Target, a DUF1654 domain-containing protein from Halomonas (possibly a single domain of it): MDQHTPTSYEQLGRRVQQQLAAATRRQQYQLTLAPWPDDDPADWERLLEEFETHGNVDITRLETGEVLIRWNPAEAVCR

Starting design, a 68-residue minibinder: MSARLRSRFWLLQLIFLTIVSTYLRSRGLERAARELEREVERAAERAESAEELMRRARRIARRIAAAQ

The site is largely helical. Binder helix 2 lays L11, I15 and I19 across a hydrophobic surface formed by target Y9, L20, L47, F51, W71 and P73, near polar target residues such as Q17, R25 and H54. Binder helix 4 adds contacts with target H54, N56 and V77.

All structures and binding effects described here are computed predictions, not measurements. Each trial modifies the best design so far, called the template, and is compared with it.

## Trial 1: positions 12, 22, 26 and 51

The binder substitutions are L to K at position 12, T to E at 22, S to Q at 26 and E to R at 51. Together they are predicted to boost binding greatly, and all are carried into the new template.

Where L12 only rests against target H54, K12 forms a salt bridge with target E50 and hydrogen bonds to T53 and, through its own backbone, H54. Binder E22 turns a packing contact with target R25 into a salt bridge. Q26, longer than serine, reaches target Y29 and the T24 backbone with hydrogen bonds, while R51 makes no lasting contact. Better pairing with the site's polar residues probably explains the gain, though this trial isolates no single substitution.

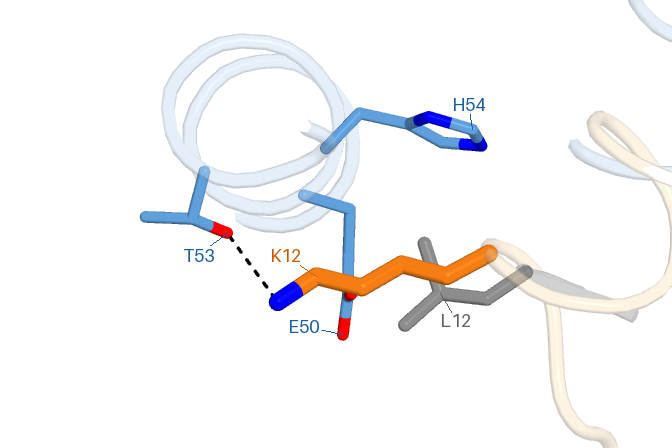
L to K at position 12 beside target E50, T53 and H54, with the old side chain gray, the new one orange and target residues blue. These views use one predicted model apiece and draw its polar contacts as dashes; the discussion ignores those that don't recur across predictions.

## Trial 2: position 11

With L to Y at position 11, the design ranks far worse. In the template, L11 fits against target G13 and E50, whereas the tyrosine cannot be placed reliably. Its larger, rigid ring may not fit so close to the target's helices.

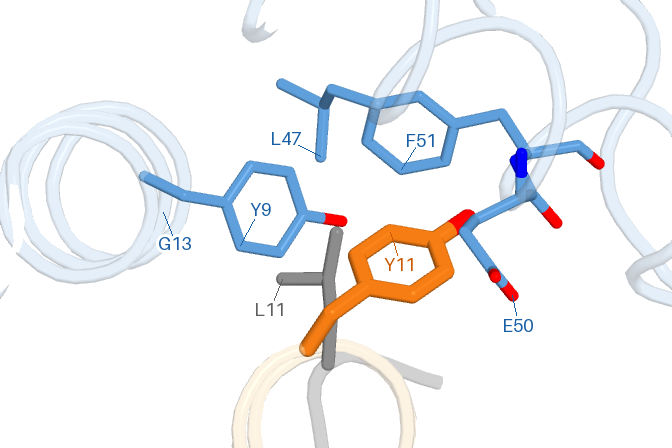
L to Y at position 11, with target Y9, G13, L47, E50 and F51.

## Trial 3: positions 9, 12, 26 and 41

This trial combines F to Y at position 9, K to V at 12, Q to S at 26 and E to D at 41. The predicted effect is strongly negative.

Binder F9 lies against target Y9, E10, G13 and R14, a patch the tyrosine fails to hold. V12 stays beside target E50 but cannot pair with its charge, and S26 loses the glutamine's hydrogen bonds. Position 41 is off the interface in both designs. Any of the losses could contribute.

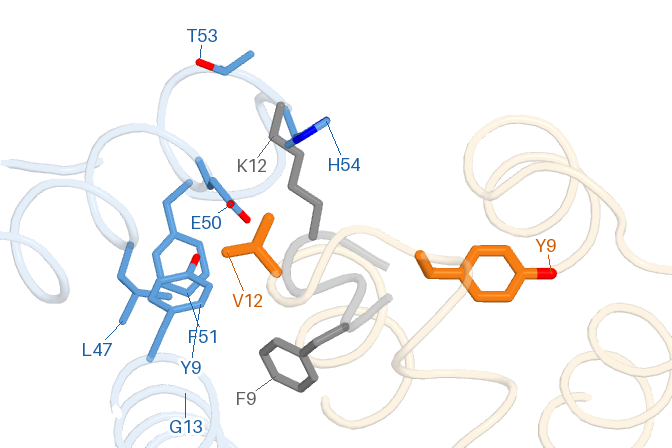
K to V at position 12 and F to Y at 9, with target residues including Y9, G13, E50 and H54.

## Trial 4: position 19

Changing I to W at position 19 is expected to hurt binding badly. I19 sits against target W71, and the tryptophan that replaces it has no well-defined placement. Both are hydrophobic, so size or shape is the likelier problem.

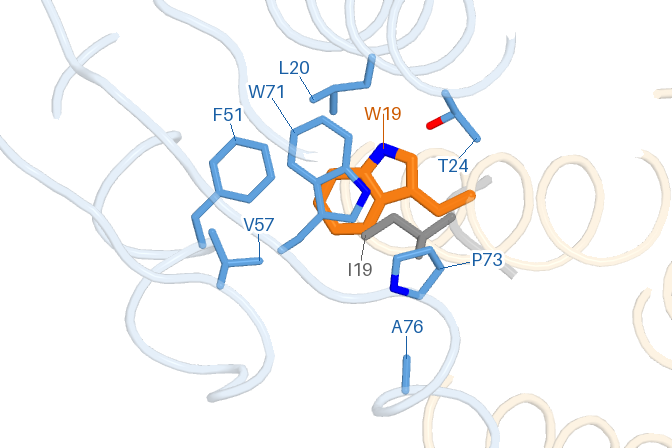
I to W at position 19, with target residues including L20, F51, W71 and P73.

## Trial 5: position 9

The substitution F to E at position 9 is predicted to diminish binding sharply. Glutamate keeps none of the ring's packing around target Y9 and G13, and binder Q26 also loses its hydrogen bond to target Y29. A carboxylate is probably a poor replacement for a flat nonpolar surface, especially near acidic target E10.

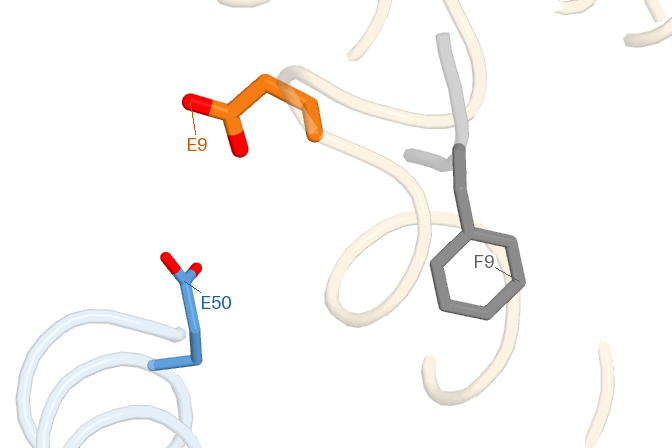
F to E at position 9, with the old binder overlaid on the new pose and target E50 drawn.

## Trial 6: positions 22, 26, 58 and 62

A variant with E to D at position 22, Q to K at 26, R to Y at 58 and R to K at 62 ranks worse than the template.

D22 keeps the negative charge but loses the salt bridge to target R25, suggesting that reach matters. K26 touches target R25 and Q27 without the glutamine's hydrogen bonds. Y58 still bonds to target N56 but no longer to the H54 backbone, and K62 only grazes target C78, against which R62 rests. The individual costs cannot be separated.

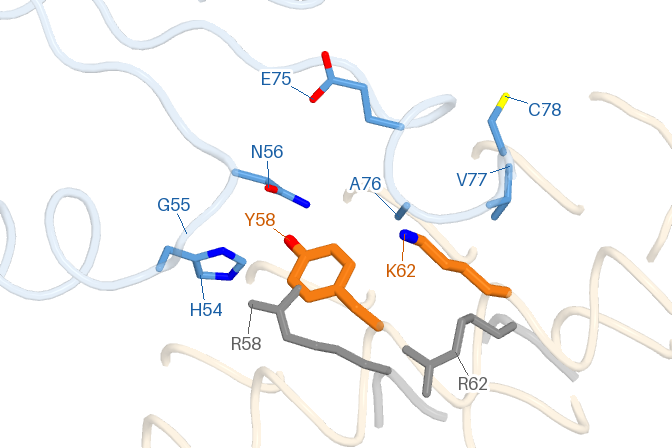
R to K at position 62 and R to Y at 58, with target residues including H54, N56, A76 and C78.

## Trial 7: positions 14, 18, 19 and 58

Here the substitutions are L to H at position 14, T to I at 18, I to Y at 19 and R to K at 58. Their predicted effect is large and negative.

None of the new side chains has a dependable placement, so only the old contacts offer clues. Binder L14 lies along target R14 and Q17, and T18 hydrogen bonds to Q17 with a side chain whose hydroxyl isoleucine lacks. Tyrosine again adds bulk where I19 meets target W71, and lysine has fewer hydrogen bond donors than R58 to offer target H54 and N56.

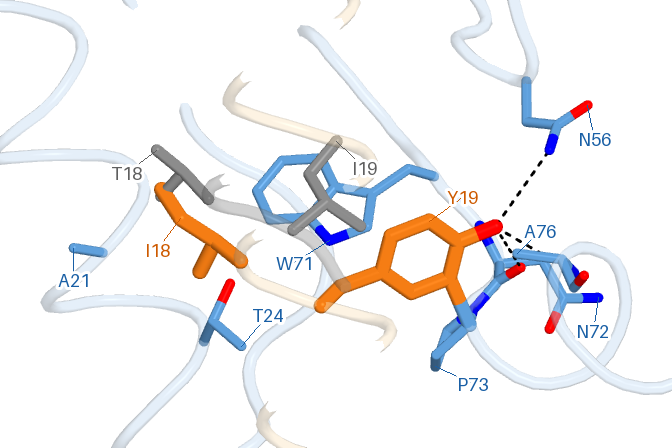
I to Y at position 19 and T to I at 18, with target residues including A21, T24, W71 and P73.

## Trial 8: position 13

Changing Q to A at position 13 is expected to help binding, and this variant becomes the template. Neither side chain holds a contact with the target, so the contacts do not explain the gain. Alanine favors helices and may steady binder helix 2.

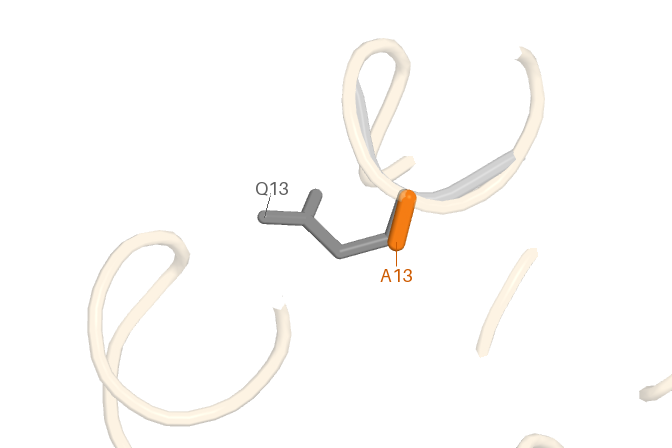
Q to A at position 13, with no target residue near enough to draw.

## Trial 9: positions 9, 12, 18 and 58

The combination of F to Y at position 9, K to S at 12, T to K at 18 and R to H at 58 ranks far worse.

This time the binder's tyrosine stays on the target and gains hydrogen bonding to its backbone. However, S12 loses the salt bridge to target E50, K18 loses the hydrogen bond to target Q17, and H58 only brushes target N56. Binder L14 also comes away from target R14 and Q17. These losses apparently outweigh anything the tyrosine adds.

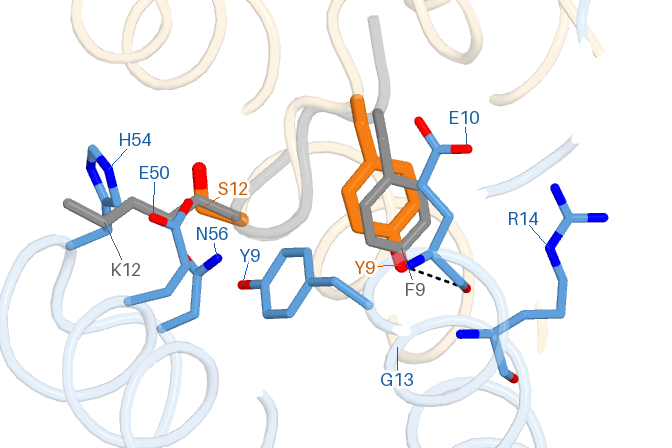
K to S at position 12 and F to Y at 9, with target residues including E10, R14, E50 and H54.

## Trial 10: positions 7, 9, 12 and 14

Together, S to R at position 7, F to Y at 9, K to I at 12 and L to Y at 14 are predicted to diminish binding greatly.

I12 meets target E50 and F51 but makes none of the lysine's polar bonds. The tyrosine at 9 retains only target E10, and the one at 14 hardly reaches target Q17, so larger side chains yield less packing here. Position 7 engages the target in neither design.

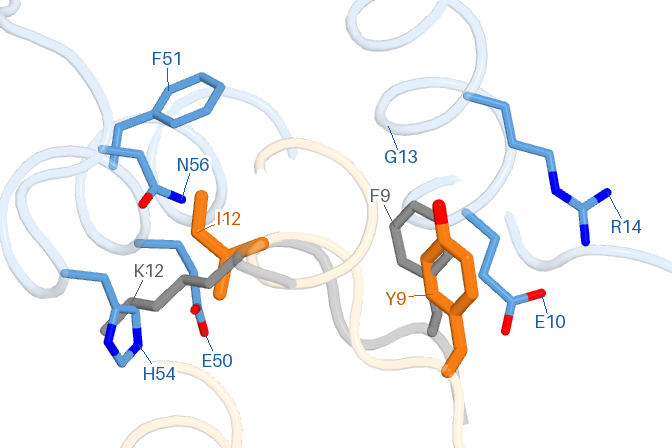
K to I at position 12 and F to Y at 9, with target residues including E10, E50, F51 and H54.

## Trial 11: positions 3, 12, 22 and 61

This variant carries A to I at position 3, K to L at 12, E to P at 22 and A to G at 61. It ranks far worse.

The salt bridges to target E50 and R25 both disappear, while positions 3 and 61 have little or no contact before or after. Proline and glycine may also destabilize the binder helices they occupy.

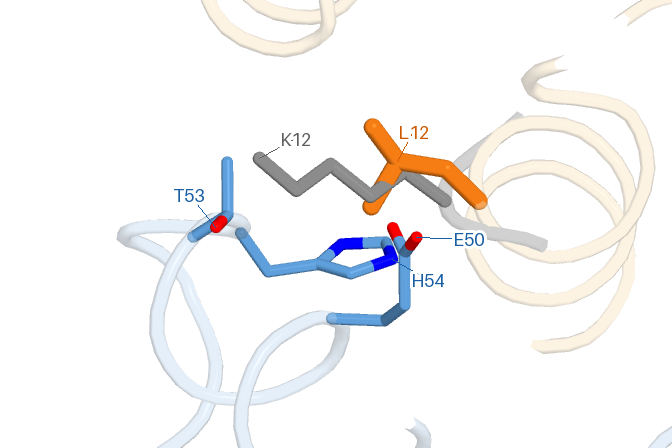
K to L at position 12, with target E50, T53 and H54.

## Trial 12: position 12

Alone, K to V at position 12 has a strongly negative predicted effect. Valine contacts target E50, F51 and H54 and gains a backbone hydrogen bond to N56, but gives up the E50 salt bridge and the bonds to T53. Nearby binder L11, L14 and I15 also lose packing. This substitution could by itself account for the outcome of trial 3.

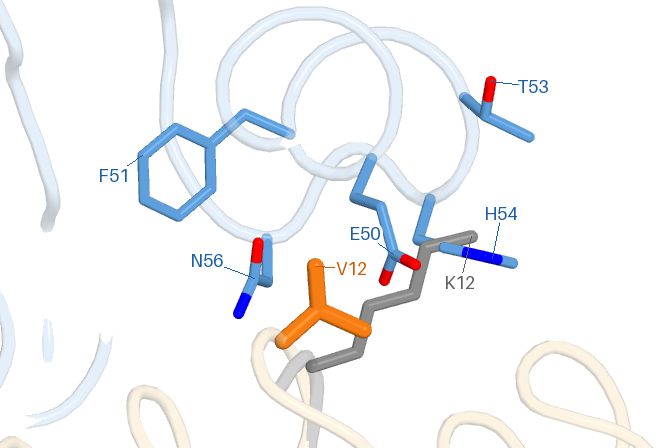
K to V at position 12, with target E50, F51, T53, H54 and N56.

## Trial 13: position 9

The substitution F to R at position 9 is expected to hurt binding. Arginine leaves the patch that F9 covers on target Y9, E10 and G13, and binder L14 loses target R14. Since side chains of either charge do poorly here, lost ring packing is a likelier common cause than repulsion.

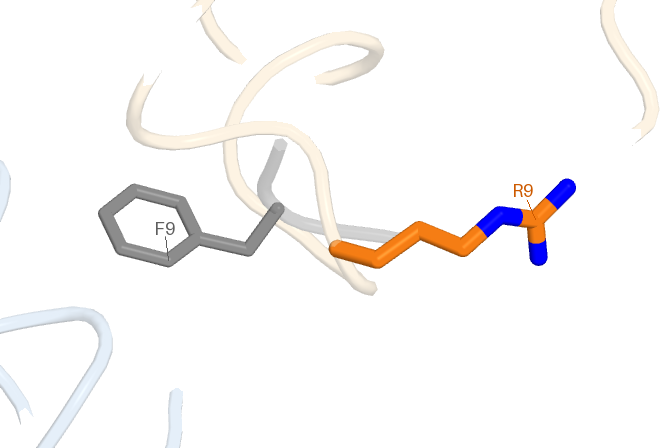
F to R at position 9, with the old binder overlaid on the new pose and no target residue near enough to draw.

## Trial 14: position 12

Changing K to L at position 12 restores the starting residue and is predicted to diminish binding steeply. Leucine spreads over target E50, F51, H54 and G55, yet forms no salt bridge or hydrogen bond. Hydrophobic contact seems unable to replace the lysine's charged tip, which supports K12 as an important part of the gain in trial 1.

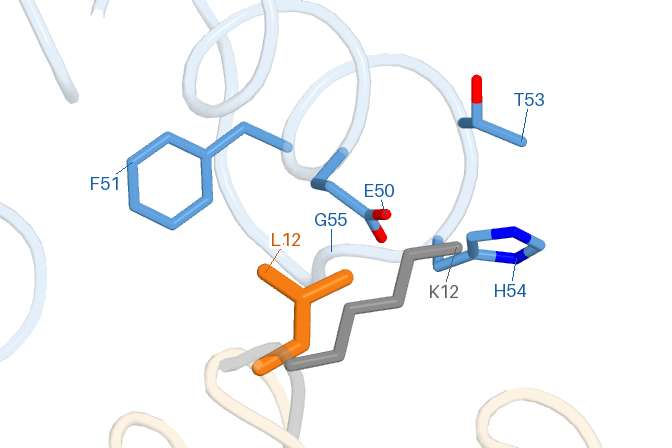
K to L at position 12, with target E50, F51, T53, H54 and G55.

## Trial 15: position 58

With R to S at position 58, predicted binding is essentially unchanged, and the template keeps its arginine. Serine gives up the hydrogen bonds to target N56 and the H54 backbone, and binder R62 loses target C78. These contacts appear to add little, perhaps because water can satisfy the polar groups about as well.

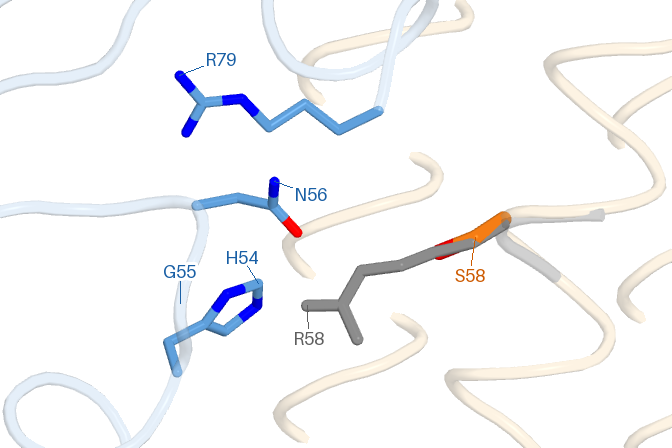
R to S at position 58, with target H54, G55, N56 and R79.

## Trial 16: positions 6, 9, 16 and 23

The substitutions R to V at position 6, F to W at 9, F to L at 16 and Y to F at 23 are expected to hurt binding severely.

V6 gains contact with target E10, but W9 does not hold the phenylalanine's patch. L16 only skims target N56 and A76, where F16 rests, and F23 keeps target P73 and A74 while losing V77. The penalty may be shared among these aromatic positions.

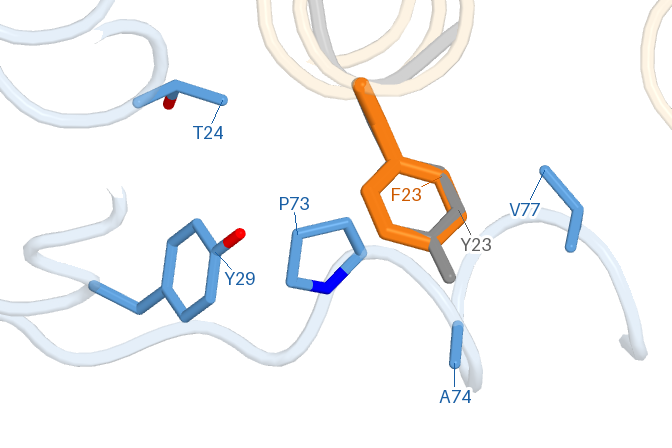
Y to F at position 23, with target T24, Y29, P73, A74 and V77.

## The final design and what the target favors

The best design combines the substitutions of trials 1 and 8. It ranks far better than the start, and its interface is predicted with confidence.

Final sequence: MSARLRSRFWLKALIFLTIVSEYLRQRGLERAARELEREVERAAERAESARELMRRARRIARRIAAAQ

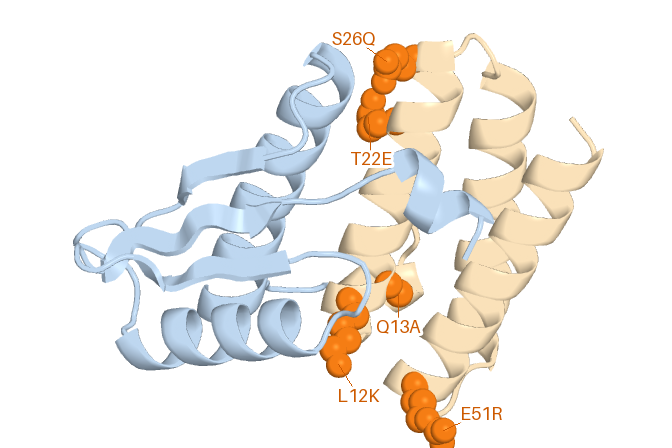
The final complex, with the target pale blue, the binder pale orange and side chains that differ from the start as orange spheres.

The predictions favor a binder whose helix 2 combines a snug hydrophobic face with long polar side chains. The clearest preferences are lysine at position 12, bonding to target E50 and T53, and phenylalanine at 9, covering target Y9, E10 and G13. Medium aliphatic side chains suit positions 11 and 19, on either side of I15, whose packing against target L20 and F51 is not tested by substitution. Alanine is preferred to glutamine at 13, outside the interface.

Support is less direct for binder E22 opposite target R25, Q26 bonding to target Y29, L14 and T18 along target Q17, and F16 and Y23 near the target's C-terminal helix, because these change only in groups. Position 58 tolerates serine despite the arginine's hydrogen bonds.

The predictions disfavor aliphatic replacements at 12, charged side chains at 9 and bulky aromatics at 11 or 19.